Substitutions in a minibinder against a Bifidobacterium YbaK domain protein

The starting design was an 83-residue helical minibinder that sat against its target mainly through its fourth helix and the loop leading into it. That target was a YbaK/aminoacyl-tRNA synthetase-associated domain-containing protein from Bifidobacterium. Nothing was measured in a lab; every structure and every outcome was a computed prediction.

Target sequence: MSPECDHRPSDDVPYHGGDGDHGIRRAYTVTMDDRYERIVRFAAEHANRARIIEHKTAIVDLASAATVFDVTRAAATYVVETKEGVFAVIALASGHLRWRALGRALGLRQLHLASPDVVKDRTGYDVGTVGPLFLGIPAYMDRRLLPYDMIYCGTEDAHHTLAIDPQLIVEQNDVVGWFDGGEFTQRAQAM

Starting design: MTREERFEELFNRYMSQLRREYSELYDRLKERLGDGFDEIAARIVAELASKVKVVGFGYDILMNIFLDKLQSILDDLEAEDEQ

This is the structural model for those sequences.
């Protein structure tokens, strides 16, 4: 049985690369790799509004991204926990949002950034890798993203960046509310 | 990179950025928690390091999570002072 012949997401059941351990479930094939493949296919299917940029520089922060593209158009997706539920927040990546102020403005009690376990359980993404697609949770979206024809989002691969029309992000998500992120951006203190 | 090495890298980076760029938050937490602050910060970073692949804007996202958790701790401490 070749690895290529066993691409099925099949069976009740977990999957990994070895077949030697038949008593073990194969449910573990639902990973970030599967999600990245979906993102690549999505971009190909929407080629005029989304594309994957390949770059030699490994991007791990905005500083490294600035060597590749205009980071003033970079967007980050955060996962927040509130008394009303778990939500995505899709915002310009520059700056740090004042989360409790945002929560008050949105009517979301005790809004805080979700723990890594909650992010993984609710979105399938690892914290730090969350993109704006296939979230599986409702989203709040920063209006500052809308004027751009394309914005830049990280992917699960440090050498690939998603360039995407922010209107396509709106179409592909359950956007339940909007905010102006500029009103909630925490300034770094002067040195 | 081992889990311990990743923890050390993240801890050093985020504590340096906290002290440099968010000094008021750092000072208020240090004043309230004293020697206990570094241990609390280390626990937060250890959780982040244990569950995280850092790609894209990941270091900045994790910094925001770190700051948010620290701010929540400070707020809880300040609420206790009002009792």
């Amino acid at each position: 049985m070749s690895p290529e012949c066993d691409h099925r997401p099949s069976d009740d059941v977990p999957y990994h690369g070895g077949d030697g351990d038949h008593g073990i479930r194969r449910a573990y094939t639902v990973t970030m790799d599967d999600r990245y493949e979906r993102i690549v296919r999505f971009a190909a299917e929407h080629a005029n509004r989304a594309r994957i940029i390949e770059h030699k520089t490994a991007i791990v922060d905005l500083a490294s991204a600035a060597t590749v593209f205009d980071v003033t158009r970079a967007a980050a997706t955060y996962v927040v926990e509130t008394k009303e539920g778990v939500f995505a927040v899709i915002a310009l990546a520059s700056g740090h949002l004042r989360w409790r102020a945002l929560g008050r403005a949105l009517g979301l009690r005790q809004l805080h950034l979700a723990s890594p376990d909650v992010v993984k359980d609710r979105t399938g993404y690892d914290v730090g890798t969350v993109g704006p697609l296939f979230l599986g949770i409702p989203a709040y979206m920063d209006r500052r993203l809308l004027p751009y024809d394309m914005i830049y989002c990280g992917t699960e691969d440090a050498h690939h960046t998603l360039a995407i029309d922010p209107q396509l992000i709106v179409e592909q998500n359950d956007v339940v509310g909007w905010f102006d992120g500029g009103e909630f951006t925490q300034r770094a203190q002067a040195m | 990179m081992t889990r311990e090495e990743r923890f050390e890298e993240l801890f050093n980076r985020y504590m340096s950025q906290l002290r440099r760029e968010y000094s008021e938050l750092y000072d208020r937490l240090k004043e309230r928690l004293g020697d206990g602050f570094d241990e609390i910060a280390a626990r937060i970073v250890a959780e982040l390091a244990s569950k995280v692949k850092v790609v894209g804007f990941g270091y900045d996202i994790l910094m925001n999570i770190f700051l948010d958790k620290l701010q929540s701790i400070l707020d809880d401490l300040e609420a206790e002072d009002e009792q």

Binder Gly56, Gly58 and Tyr59 formed backbone hydrogen bonds with the target's Ile59 to Asp61 stretch, while binder Phe57 lay in a largely hydrophobic pocket. The fourth helix then ran past target Tyr78, Trp99 and Leu113 toward Arg100.

The first round tried Asp60Leu, early in that helix, where the aspartate touched target Asp61 and Leu62 and hydrogen-bonded to the latter's backbone. The variant was predicted to underperform the starting design. Leucine kept only the packing against Leu62, and the pose shifted, suggesting that the hydrogen bond helped seat the helix.

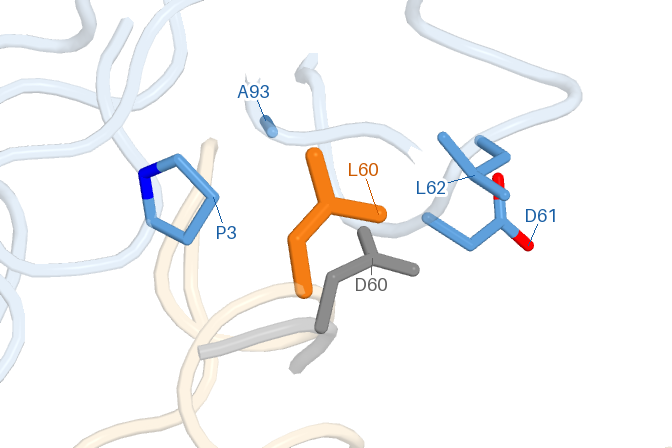
Asp60Leu near target Asp61 and Leu62, with the old side chain gray, the new one orange and target residues blue. Only one of the repeated predictions is pictured each time, with dashes for its possible hydrogen bonds; some don't hold up in repeat predictions, and the text doesn't count them.

Glu47Arg changed a third-helix residue that grazed target Ser115 and Pro116. The modeled complex suggested no real change in binding. Arginine found no lasting partner, which may be why reversing the charge mattered little.

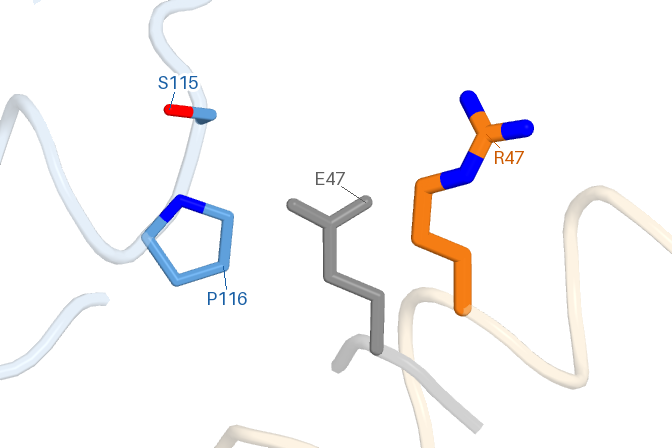
Glu47Arg beside target Ser115 and Pro116.

In the second helix, Glu24Ser shortened a side chain that just reached target Gln189. Grafting it in left the predicted grip about the same. Serine made no stable contact, and binder Glu21 lost its backbone hydrogen bond to Gln189, apparently a dispensable link.

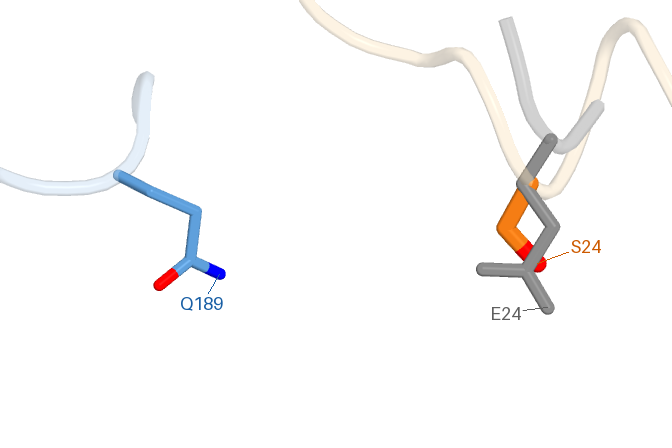
Glu24Ser with target Gln189.

Gln17Leu/Glu24Asp altered the first and second helices, where the original residues brushed target His96 and Gln189, respectively. Together they produced equivalent computed binding. Leucine had no regular partner and aspartate still only skimmed Gln189, so both seemed peripheral.

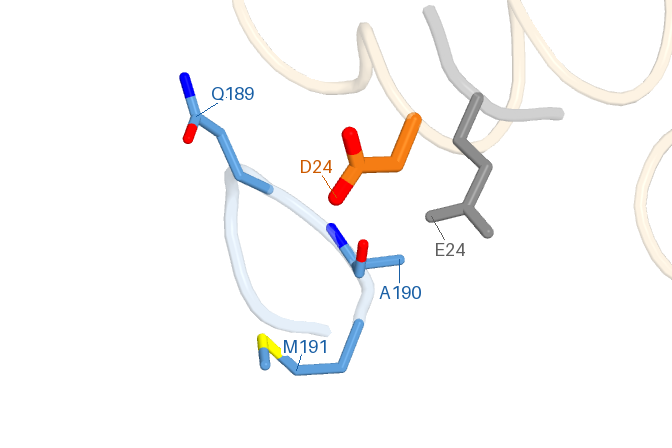
Glu24Asp near target Gln189, Ala190 and Met191.

Phe57Tyr added a hydroxyl to the loop's ring, which sat among target Leu62, Phe69, Ala75, Cys153 and their neighbors. The bottom line was that predicted binding was unaffected. Tyrosine kept most of the packing and hydrogen-bonded to the backbone of target Tyr152, so the pocket appeared to accommodate the hydroxyl without rewarding it.

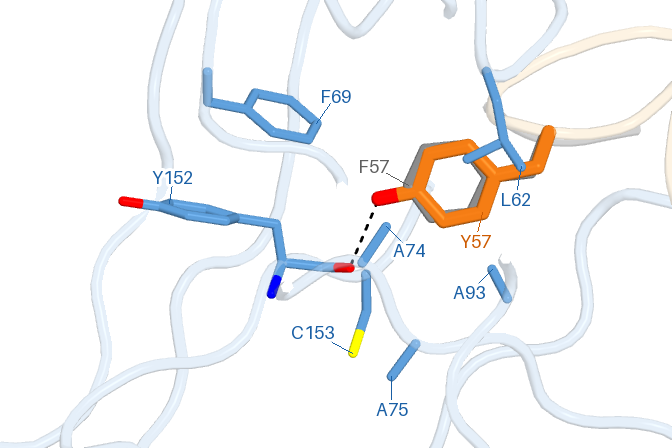
Phe57Tyr among target Leu62, Phe69, Tyr152 and Cys153.

Asp68Val replaced a fourth-helix aspartate that lay against target Trp99, His112 and Leu113 and hydrogen-bonded to the Leu113 backbone. Here, modeled binding got worse. Valine retained only packing with Leu113, and losing the polar attachment was a likely cause.

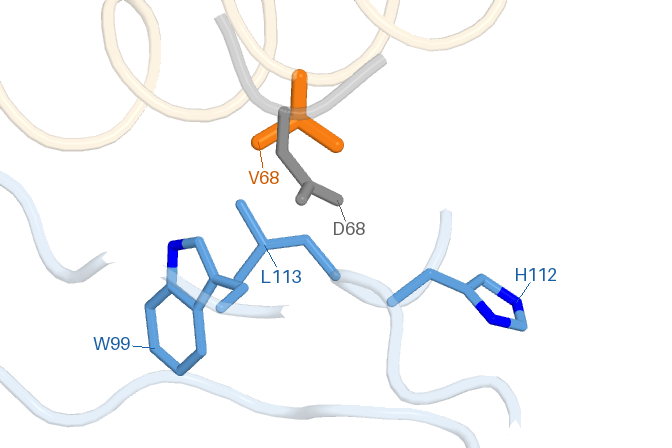
Asp68Val beside target Trp99, His112 and Leu113.

Next came Glu21Met, at a first-helix position whose backbone bonded to that of target Gln189. This binder was predicted to perform like the working design, which was still the starting sequence. The bond survived, as a backbone interaction can, and binder Ser23 gained hydrogen bonds to Gln189 without evident benefit.

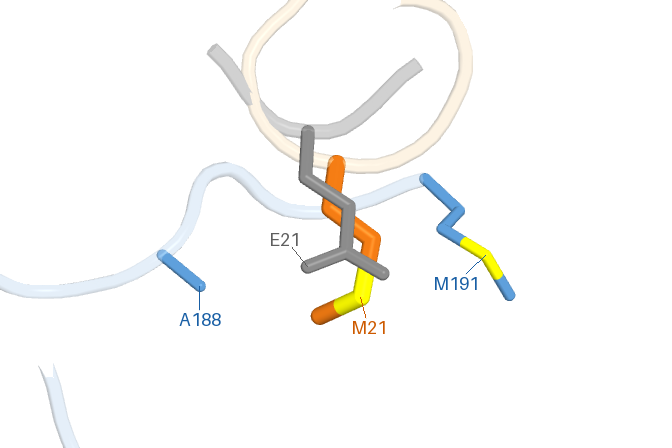
Glu21Met near target Ala188 and Met191.

Glu24Thr returned to the glutamate in faint contact with target Gln189. The model suggested that binding was essentially unchanged. Threonine did hydrogen-bond to Gln189, but a bond at the rim may gain little over one to water.

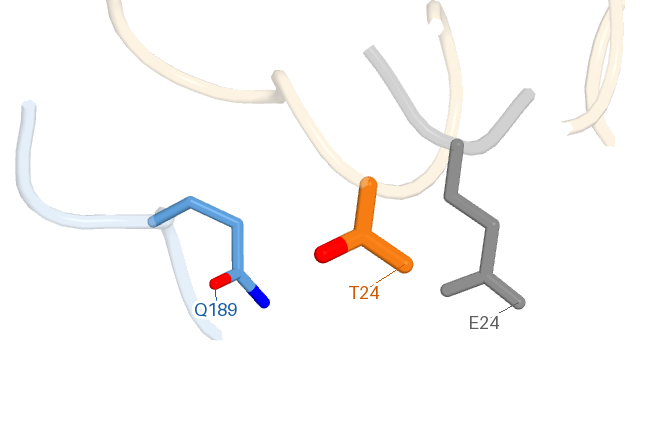
Glu24Thr with target Gln189.

Arg6Phe changed a first-helix residue with no sustained target contact. Putting it into the working design improved the predicted grip, and it was carried forward. Phenylalanine did not engage the target either, although binder Asp68 gained a salt bridge to target Arg100. The effect may have come through the binder's own packing; contacts at position 6 did not explain it.

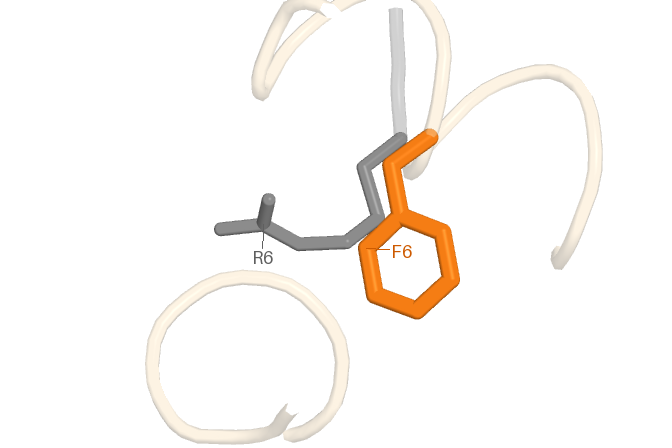
Arg6Phe, with no target residue close enough to draw.

Asp68Leu removed the aspartate that now paired with target Arg100, touched Trp99 and bonded to the Leu113 backbone. Compared with the new working design, it produced looser modeled binding. Leucine rested against target Trp99, His112 and Leu113 but made neither polar interaction, so packing alone apparently could not replace the carboxylate.

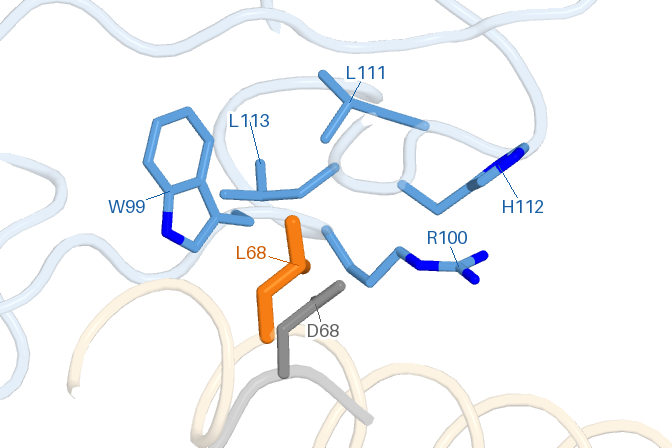
Asp68Leu among target Trp99, Arg100, His112 and Leu113.

Asn64Thr, in the fourth helix, replaced a residue that hydrogen-bonded to target Tyr78 and Trp99 and touched His96. The verdict was improved predicted binding, and it joined Arg6Phe in the working design. Threonine gave up those bonds and nestled against target Tyr78, Trp99 and Leu113. Its methyl group plausibly suited that largely nonpolar patch better than an amide did.

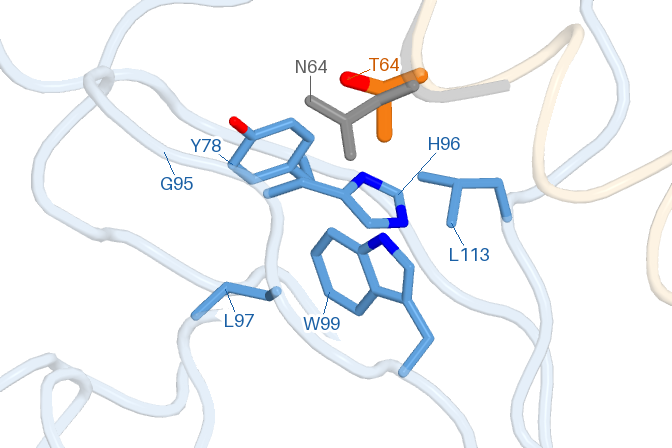
Asn64Thr among target Tyr78, His96, Trp99 and Leu113.

Asp68Asn neutralized the aspartate, which still touched target His112 and held its bonds to Arg100 and the Leu113 backbone. With this substitution, predicted binding got far worse. The variant could not be placed reliably, so its contacts were unknown. Since asparagine is nearly the same size, this result and those for valine and leucine pointed toward a need for the charge.

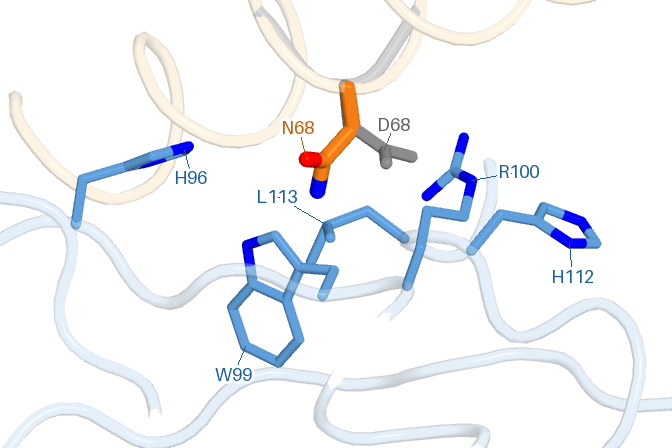
Asp68Asn laid onto the earlier design's pose, near target Trp99, Arg100 and Leu113.

Ile61Gln put a polar side chain where the fourth helix pressed against target Tyr78 and Gly128. The binder was predicted to fall far short of the working design. Glutamine touched target Leu113 instead, and binder Asp68 lost its salt bridge. The amide was probably costly to bury in a place that suited a hydrocarbon.

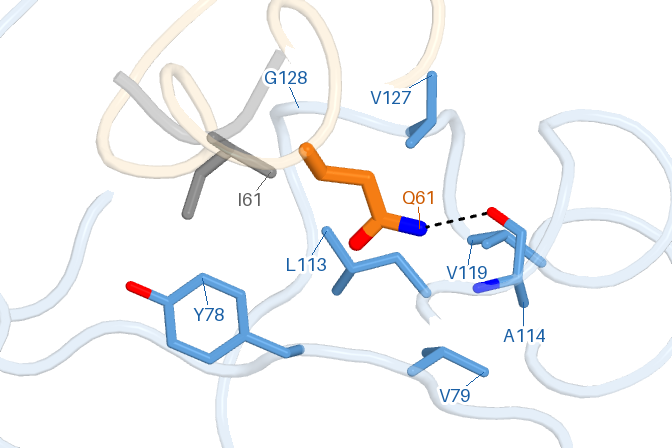
Ile61Gln among target Tyr78, Leu113, Val127 and Gly128.

Glu21Tyr revisited the first-helix glutamate, now touching target Ala188 while bonded to the Gln189 backbone. The modeled complex suggested much looser binding. Tyrosine kept the backbone bond and leaned on target Ala190 instead. That modest rearrangement did not explain so large a loss, and methionine's earlier tolerance argued against charge alone.

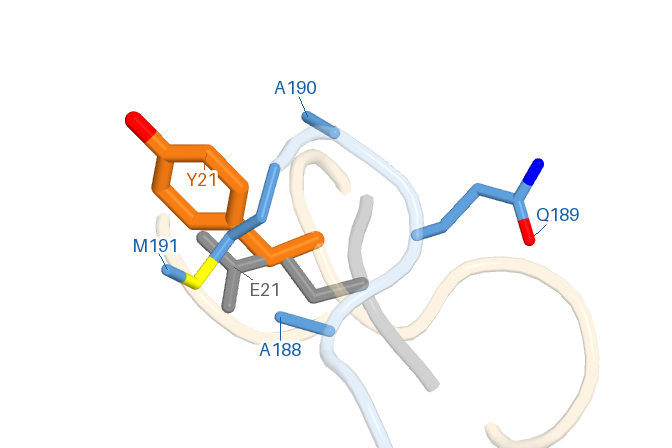
Glu21Tyr beside target Ala188, Gln189 and Ala190.

Tyr22Phe/Val52Ala changed two loop residues: the tyrosine by now only brushed target His96, Ala188 and Gln189, and the valine rested on target Val127. Grafting the pair onto the working design improved its computed grip, and both were kept. Phenylalanine settled against His96, alanine stayed on Val127, and binder Lys53 gained a backbone hydrogen bond with Val127. Better ring packing or a closer approach of the loop could have helped, but neither substitution was tested alone.

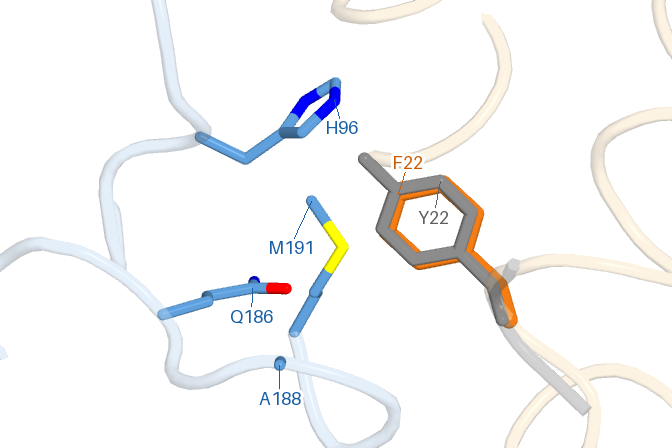
Tyr22Phe near target His96, Gln186 and Ala188.

Phe57Ser removed the ring from the pocket lined by target Leu62, Phe69, Cys153 and several alanines. Against the working design, it produced roughly equivalent predicted binding and was not kept. Serine touched only Leu62, and the contacts offered no explanation for why losing so much packing cost so little.

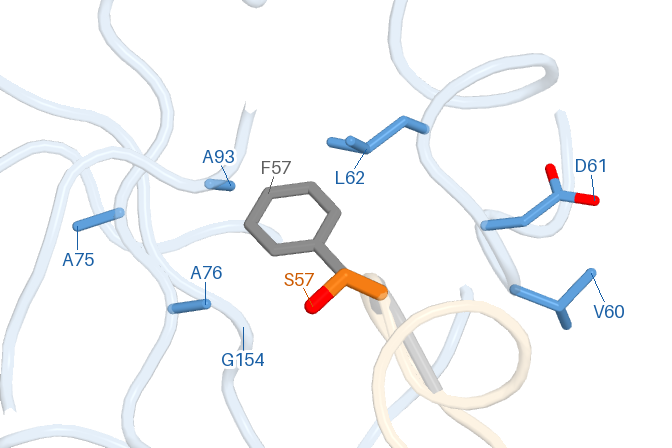
Phe57Ser near target Leu62, Ala75 and Ala93.

The best design overall carried Arg6Phe/Tyr22Phe/Val52Ala/Asn64Thr. It was predicted to bind far better than the start, with a confidently modeled interface.

Final design: MTREEFFEELFNRYMSQLRREFSELYDRLKERLGDGFDEIAARIVAELASKAKVVGFGYDILMTIFLDKLQSILDDLEAEDEQ

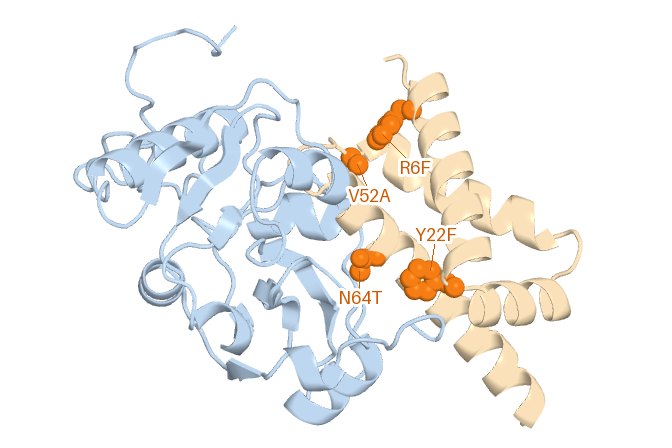
The final complex, with the target pale blue, the binder pale orange and side chains that differ from the start as orange spheres.

Taken together, the predictions favored a binder whose fourth helix carried the interface: aspartate at 60 to bond to the target's Leu62 backbone, hydrophobic isoleucine at 61 against Tyr78, compact threonine at 64 beside Trp99, and aspartate at 68 to engage Arg100 and the Leu113 backbone. The best model also retained the backbone pairing around binder Gly56 and Gly58, though those glycines were never varied. Elsewhere in the binder, the predictions favored Phe6, and Phe22 together with Ala52.

They were indifferent to the substitutions tried at binder positions 17, 24 and 47, and even at 57, despite its extensive packing. What they advised against was leucine at 60, polar glutamine at 61, bulky tyrosine at 21, and an uncharged residue at 68, even one shaped like aspartate.